# Mutating a nanobody against a probable Fe(2+)-trafficking protein

The target was a probable Fe(2+)-trafficking protein from Pseudomonadota.

Target sequence: MARMVHCIKLNKEAEGLDFPPLPGDLGKKIWQNVSKEAWAGWLKHQTMLINENRLNMADPRARQYLIKQTEKYFFGDGADQAAGYVPPPAA

Starting nanobody, numbered sequentially: EVQLVESGGGLVQAGGSLRLFCAASGFTDSNYMTAWLRQAPGKRREWVALIDFGGATSYADSVKDRFTISRDNAKNTVSLQMNSLKPEDTAIYFCARDKNAGGTLWGQGTQVTVSS

Structure prediction before any mutation:
């Protein structure tokens, strides 16, 4: 039996995640409102962000960036685009 | 090969307590979350509790304040302390970890039966 949610990203009923993908309120909000399909789409985008920005996943700043991008992707104005990322000036 | 093995299930009277364990053979806990879910007969599997590698926890509303998830990194185990058990807690309990996008590693489950 599949758990169904109204996926806010796909704007339709779709199979939801088995459990929250993150702890805390953000994780519950995703679990309640985001489908497996939409989450998989985000994970592909997240992988692109990691690769295109050469993020070090041992660095807490990289993890914080990705958590913020997750929130923006589903509930905000959109995550950064790999093609649109502009690194800060050297200095 | 990595496998998850649940233990600690059994028959308990309503109001009683039980502690479940989830052991991972063949690896150490790293950047994966561990969750407990349960499935009652004829119902879909439902999330119960989770703990991340940093120790942050979340609980389903139906078990909040009665169940406590914890991790022992030295033993590479996650446990679920279940207090004030009710007949509606009767289910097969599974531990789970994320493998990849859309993928989940499941244990075989342990039966918990709460009699009135």

All structures and binding effects described here were predicted by computation, and none was measured.

## Candidate 1

Binder alanine 35, in CDR1, was mutated to threonine. Its methyl group had rested against target Phe19. The candidate ranked far worse than the starting design, which remained the reference. No reliable binding pose emerged; a branched, polar side chain may have fitted poorly beside the ring.

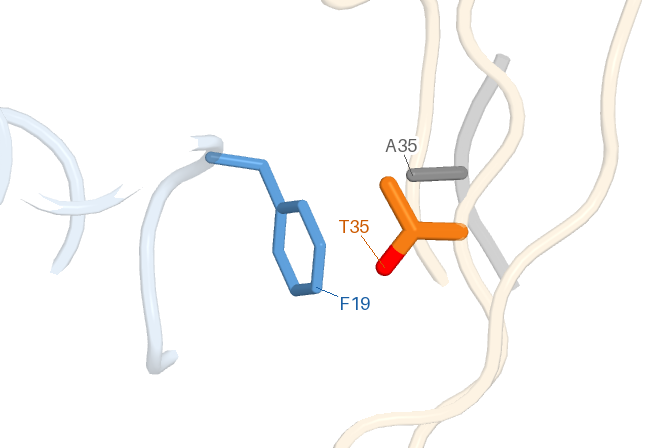
Alanine 35 to threonine beside target Phe19, with the old side chain gray, the new one orange and the target blue. Dashes in these pictures mark polar contacts in a single prediction; a bond that most other predictions lack is treated as absent in the text.

## Candidate 2

The same alanine 35, against target Phe19, was changed to serine. Computed binding went down, though less than with threonine. The pose was again uncertain, but both results suggested a preference for a small, nonpolar residue.

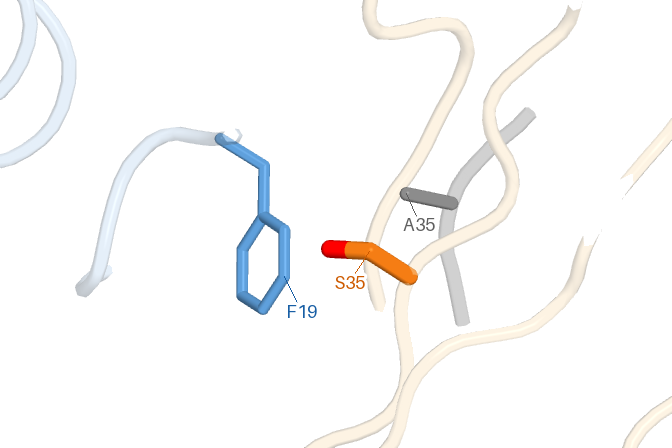
Alanine 35 to serine beside target Phe19.

## Candidate 3

In CDR2, serine 58 was mutated to aspartate. The serine had only grazed target Pro23, Gly24 and Lys28. This candidate outperformed the reference in silico and replaced it.

Asp58 lay against Pro23, hydrogen-bonded to the Gly24 backbone and formed a salt bridge with Lys28. Elsewhere, binder Thr104 gained a hydrogen bond to target Asp18, while binder Tyr59 lost its backbone hydrogen bond to Lys28. The carboxylate probably helped by satisfying a backbone donor and a positive charge together.

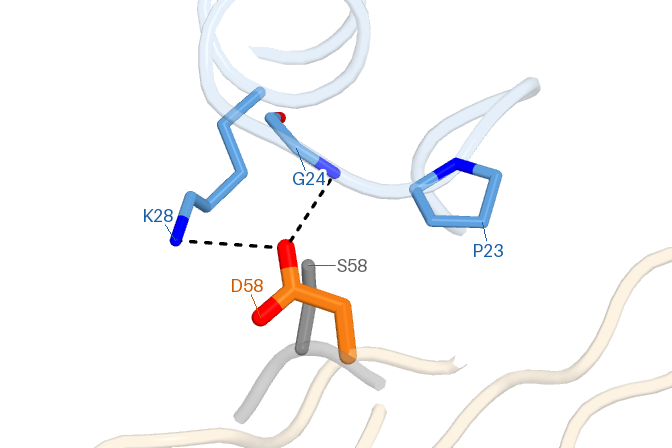
Serine 58 to aspartate with target Pro23, Gly24 and Lys28.

## Candidate 4

Binder aspartate 58 to tyrosine was combined with arginine 97 to lysine in CDR3. Asp58 had engaged target Pro23, Gly24 and Lys28, whereas Arg97 had merely brushed target Phe19. Computed binding fell steeply. The complex could not be modelled with confidence; losing the salt bridge was a plausible cause, but neither mutation was tested alone.

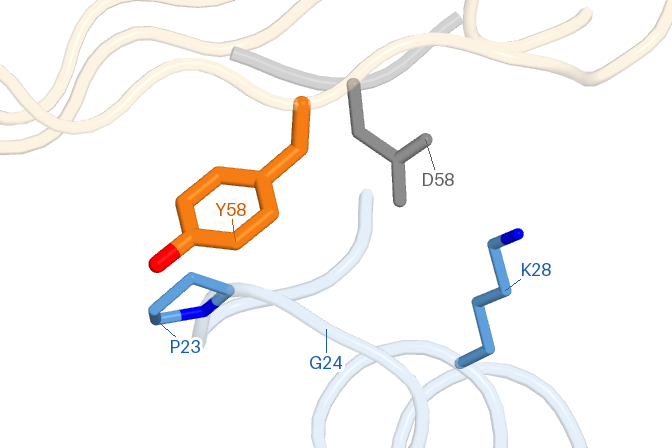
Aspartate 58 to tyrosine with target Pro23, Gly24 and Lys28.

## Candidate 5

Alanine 56 to proline in CDR2 accompanied alanine 96 to tryptophan in CDR3. The alanines had touched target Pro23 and Phe19, respectively. The pair underperformed badly in silico and gave no dependable pose. Tryptophan may have crowded Phe19, or proline may have distorted CDR2.

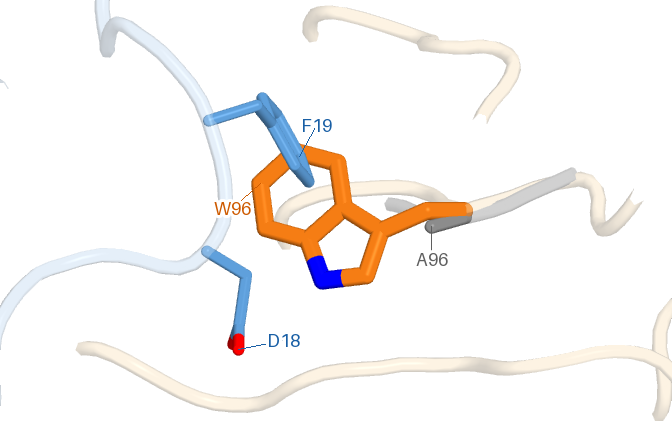
Alanine 96 to tryptophan, overlaid on the reference pose, with target Asp18 and Phe19.

## Candidate 6

The binder mutations were methionine 33 to arginine in CDR1 and leucine 50 to valine in CDR2. Met33 had contacted target Phe19, Pro21 and Leu22, and Leu50 had met target Pro20 and Pro23. The candidate ranked worse.

Arg33 lay along target Pro21, Leu22 and Pro23 and hydrogen-bonded to the Leu22 backbone, while Val50 touched Phe19. Binder Asp52 and Asp58 both lost Pro23. The new hydrogen bond apparently did not compensate for the rearranged packing.

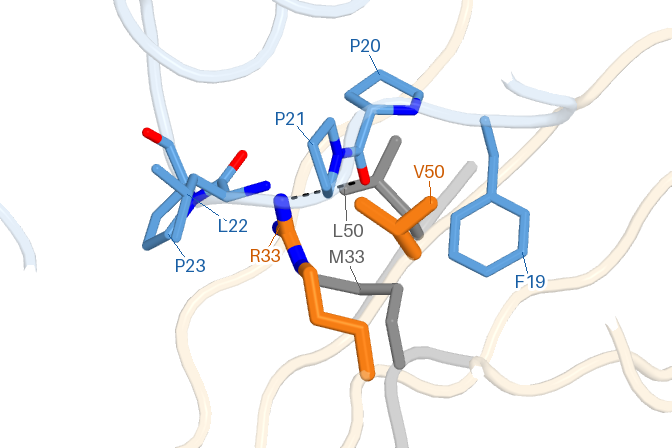
Methionine 33 to arginine and leucine 50 to valine along target Phe19 through Pro23.

## Candidate 7

Glycine 54 to tyrosine in CDR2 was paired with aspartate 98 to serine in CDR3. Gly54 had made no lasting contact, and Asp98 had adjoined target Phe19. Computed binding went up, and both mutations entered the reference.

Tyr54 hydrogen-bonded to the backbone of target Met57 and leaned on target Arg63; Ser98 kept the Phe19 contact. The gain could have come from the broader interface, from removing a charge beside an aromatic ring, or from both.

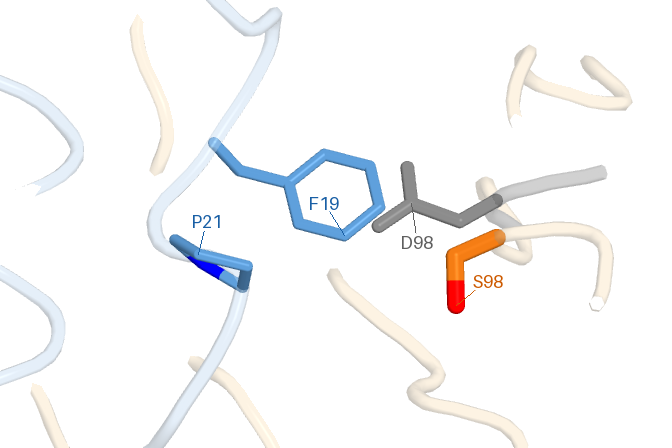
Aspartate 98 to serine with target Phe19 and Pro21.

## Candidate 8

Asparagine 100, a CDR3 residue in glancing contact with target Leu43, was mutated to proline. The candidate ranked better and became the reference. Pro100 touched Leu43 just as lightly, so contacts did not explain the gain. Proline may have stiffened the loop in a useful shape.

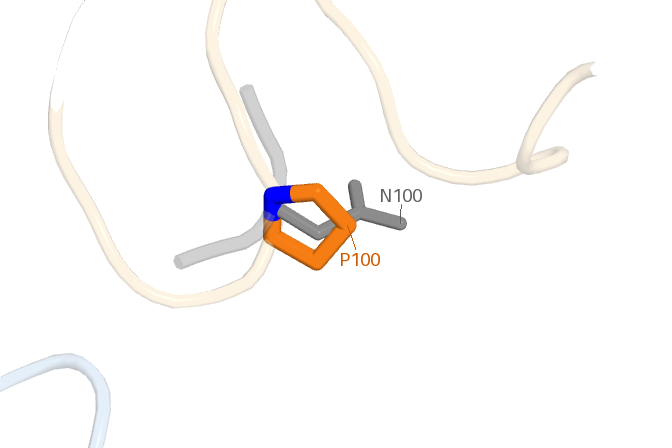
Asparagine 100 to proline, with no target residue near enough to draw.

## Candidate 9

Binder leucine 50, now seated against target Phe19 and Pro20, was changed to methionine. A large drop in computed binding followed. Met50 met target Leu22 and Pro23 instead, while binder Met33 lost Pro23 and binder Arg44 lost target Arg3. Leucine's branched shape seemed to matter beyond its hydrophobicity.

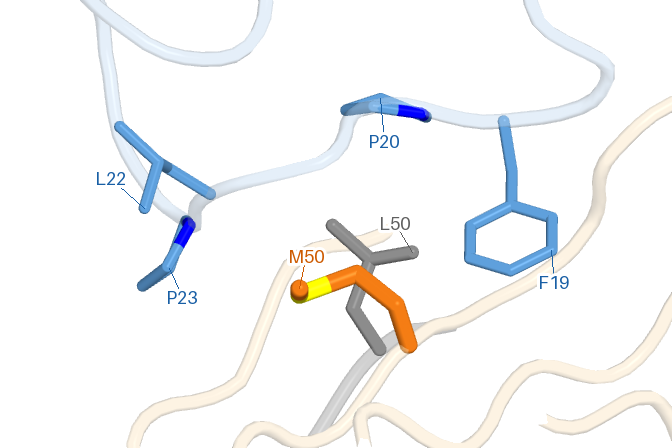
Leucine 50 to methionine with target Phe19, Pro20, Leu22 and Pro23.

## Candidate 10

Binder aspartate 58 to tryptophan came with glycine 102 to asparagine in CDR3. Asp58 had held target Pro23, Gly24 and Lys28; Gly102 had skimmed target Leu43. The result ranked far worse than the reference.

Trp58 covered target Leu22 and Pro23 without the hydrogen bond or salt bridge, and Asn102 scarcely reached target Ala40. Binder Trp47 also lost Lys28. The missing polar contacts were a likely cause, although Asn102 may have contributed.

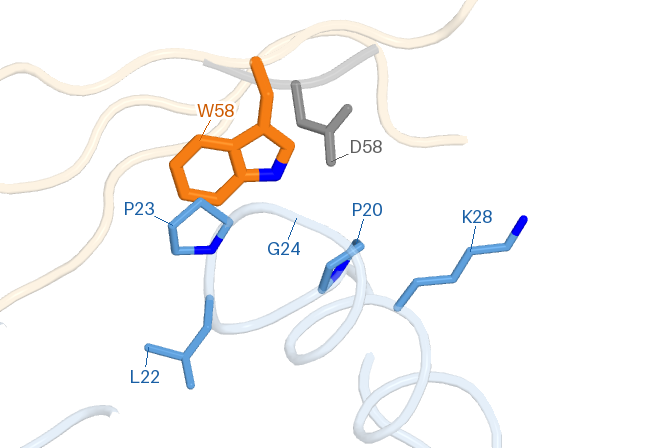
Aspartate 58 to tryptophan with target Leu22, Pro23, Gly24 and Lys28.

## Candidate 11

Binder methionine 33, which by now spanned target Phe19, Leu22 and Pro23, was mutated to aspartate. It underperformed in silico. Asp33 made only marginal contact with target Pro21, and binder Leu37 lost Phe19. A short, charged side chain was probably ill suited to this nonpolar stretch.

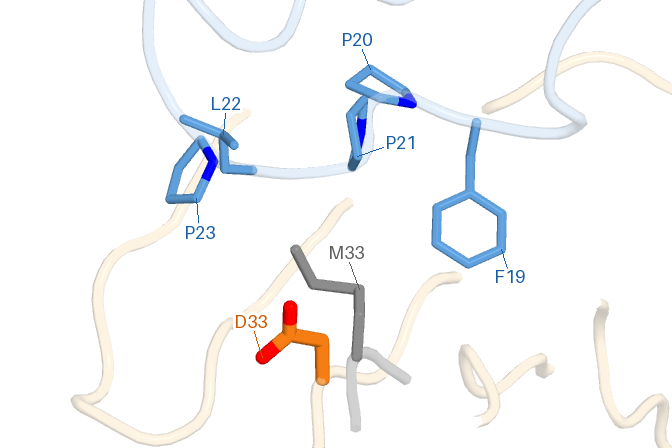
Methionine 33 to aspartate along target Phe19 through Pro23.

## Candidate 12

Binder leucine 50, in contact with target Phe19 and Pro20, was changed to proline. Computed binding declined. Pro50 retained only Pro20, while binder Ser98 lost Phe19 and binder Asp58 lost target Pro23. Proline likely filled the space less well and may have strained the backbone.

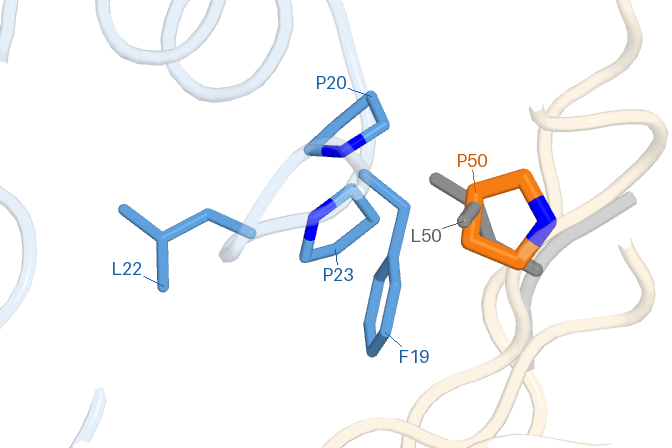
Leucine 50 to proline with target Phe19, Pro20, Leu22 and Pro23.

## Candidate 13

Binder alanine 56, next to target Pro23, was mutated to isoleucine. This ranked worse. Ile56 kept Pro23 and reached target Arg63, which gained a salt bridge with binder Asp52. However, binder Met33 lost Pro23 and binder Leu50 lost target Phe19, suggesting that peripheral gains came at the expense of central packing.

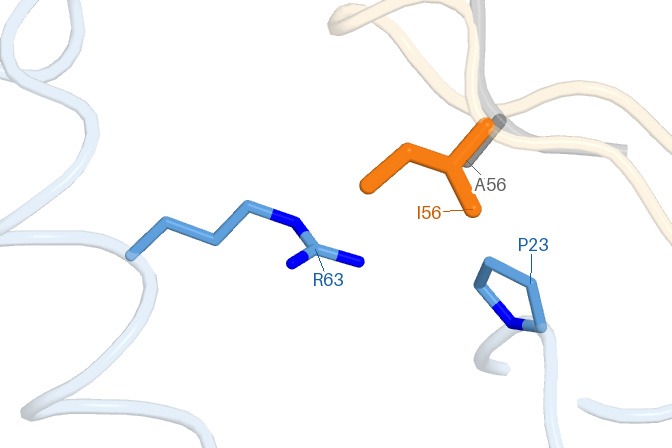
Alanine 56 to isoleucine with target Pro23 and Arg63.

## Candidate 14

Binder serine 98, bordering target Phe19, was changed to proline. In silico, the candidate underperformed the reference. Pro98 still touched Phe19, but binder Met33 lost target Phe19 and Pro23, and binder Trp47 lost target Lys28. A constrained backbone here may have shifted the surrounding interface.

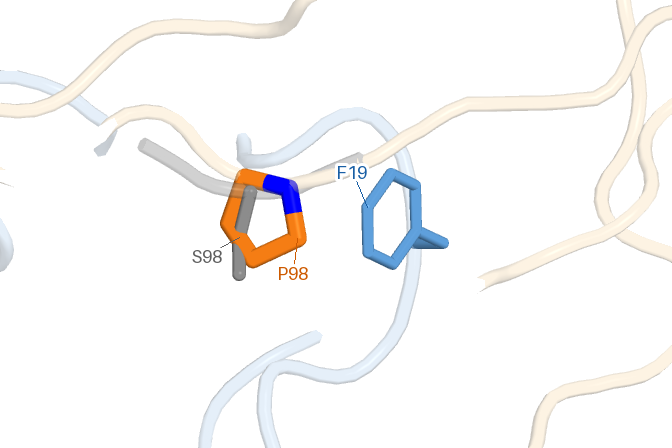
Serine 98 to proline beside target Phe19.

## Candidate 15

Binder aspartate 58, the partner of target Pro23, Gly24 and Lys28, was mutated to leucine. Computed binding went down. Leu58 rested against target Pro20 and Lys28 but could form neither polar interaction. Because the two side chains are similarly branched, this single mutation pointed to the value of the carboxylate.

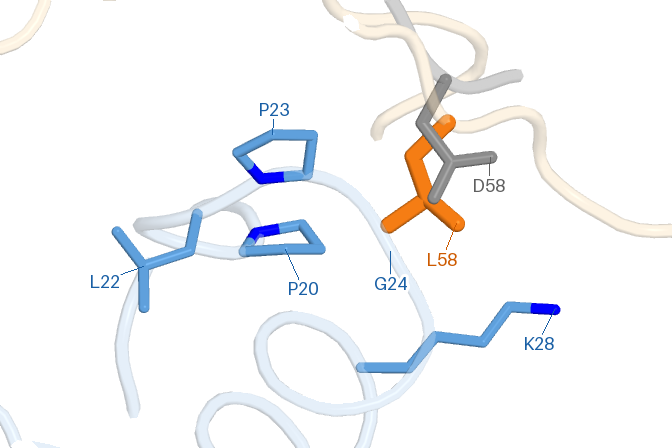
Aspartate 58 to leucine with target Pro20, Pro23, Gly24 and Lys28.

## Candidate 16

Binder methionine 33 and glycine 102 were both mutated to leucine. Met33 had lain across target Phe19, Leu22 and Pro23, and Gly102 had brushed target Leu43. The combination ranked worse.

Leu33 kept Phe19 and Pro23 but exchanged Leu22 for target Pro21, and Leu102 found no stable partner. Binder Thr104 gained contact with Phe19 but lost its hydrogen bond to target Asp18. Either altered packing or the loss of a flexible glycine could have been responsible.

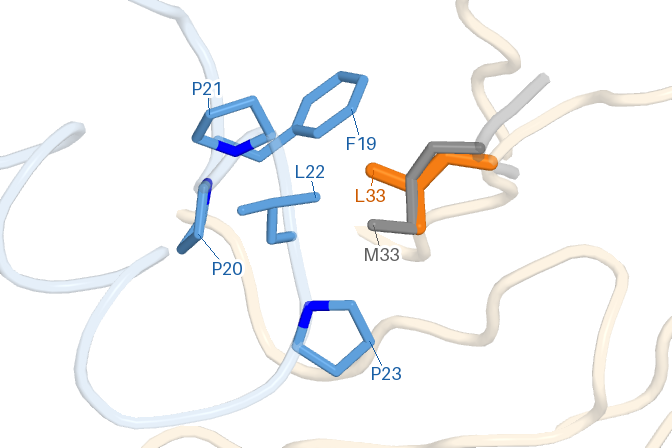
Methionine 33 to leucine along target Phe19 through Pro23.

## The final design and what the predictions favored

Candidate 8 was the best overall and ranked far better than the start. It carried serine 58 to aspartate, glycine 54 to tyrosine, aspartate 98 to serine and asparagine 100 to proline.

Final sequence: EVQLVESGGGLVQAGGSLRLFCAASGFTDSNYMTAWLRQAPGKRREWVALIDFYGATDYADSVKDRFTISRDNAKNTVSLQMNSLKPEDTAIYFCARSKPAGGTLWGQGTQVTVSS

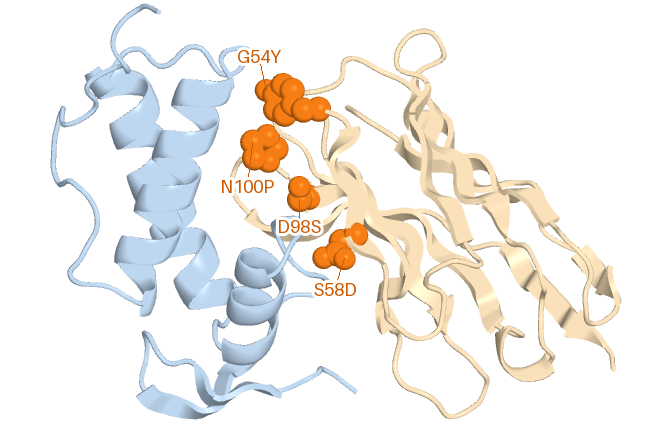
The final complex, with the target pale blue, the binder pale orange and the side chains that differ from the start as orange spheres.

The predictions favored a closely fitted, largely nonpolar surface around the target loop from Phe19 to Pro23. On the binder, this meant small alanines at 35 and 56, a long, uncharged methionine at 33 and a branched leucine at 50. Framework Leu37 and Trp47 completed that surface but were never varied.

Around it, the predictions favored aspartate at binder position 58, facing target Lys28 and the Gly24 backbone, and proline at binder position 100. Binder Tyr54, reaching target Met57 and Arg63, and the small, neutral binder Ser98 were supported as a pair.

They disfavored hydroxyl groups at 35, a negative charge at 33, extra bulk at 56, methionine or proline at 50, proline at 98 and hydrophobic replacements at 58. New contacts tended not to improve computed binding when the existing fit around the target loop was disturbed.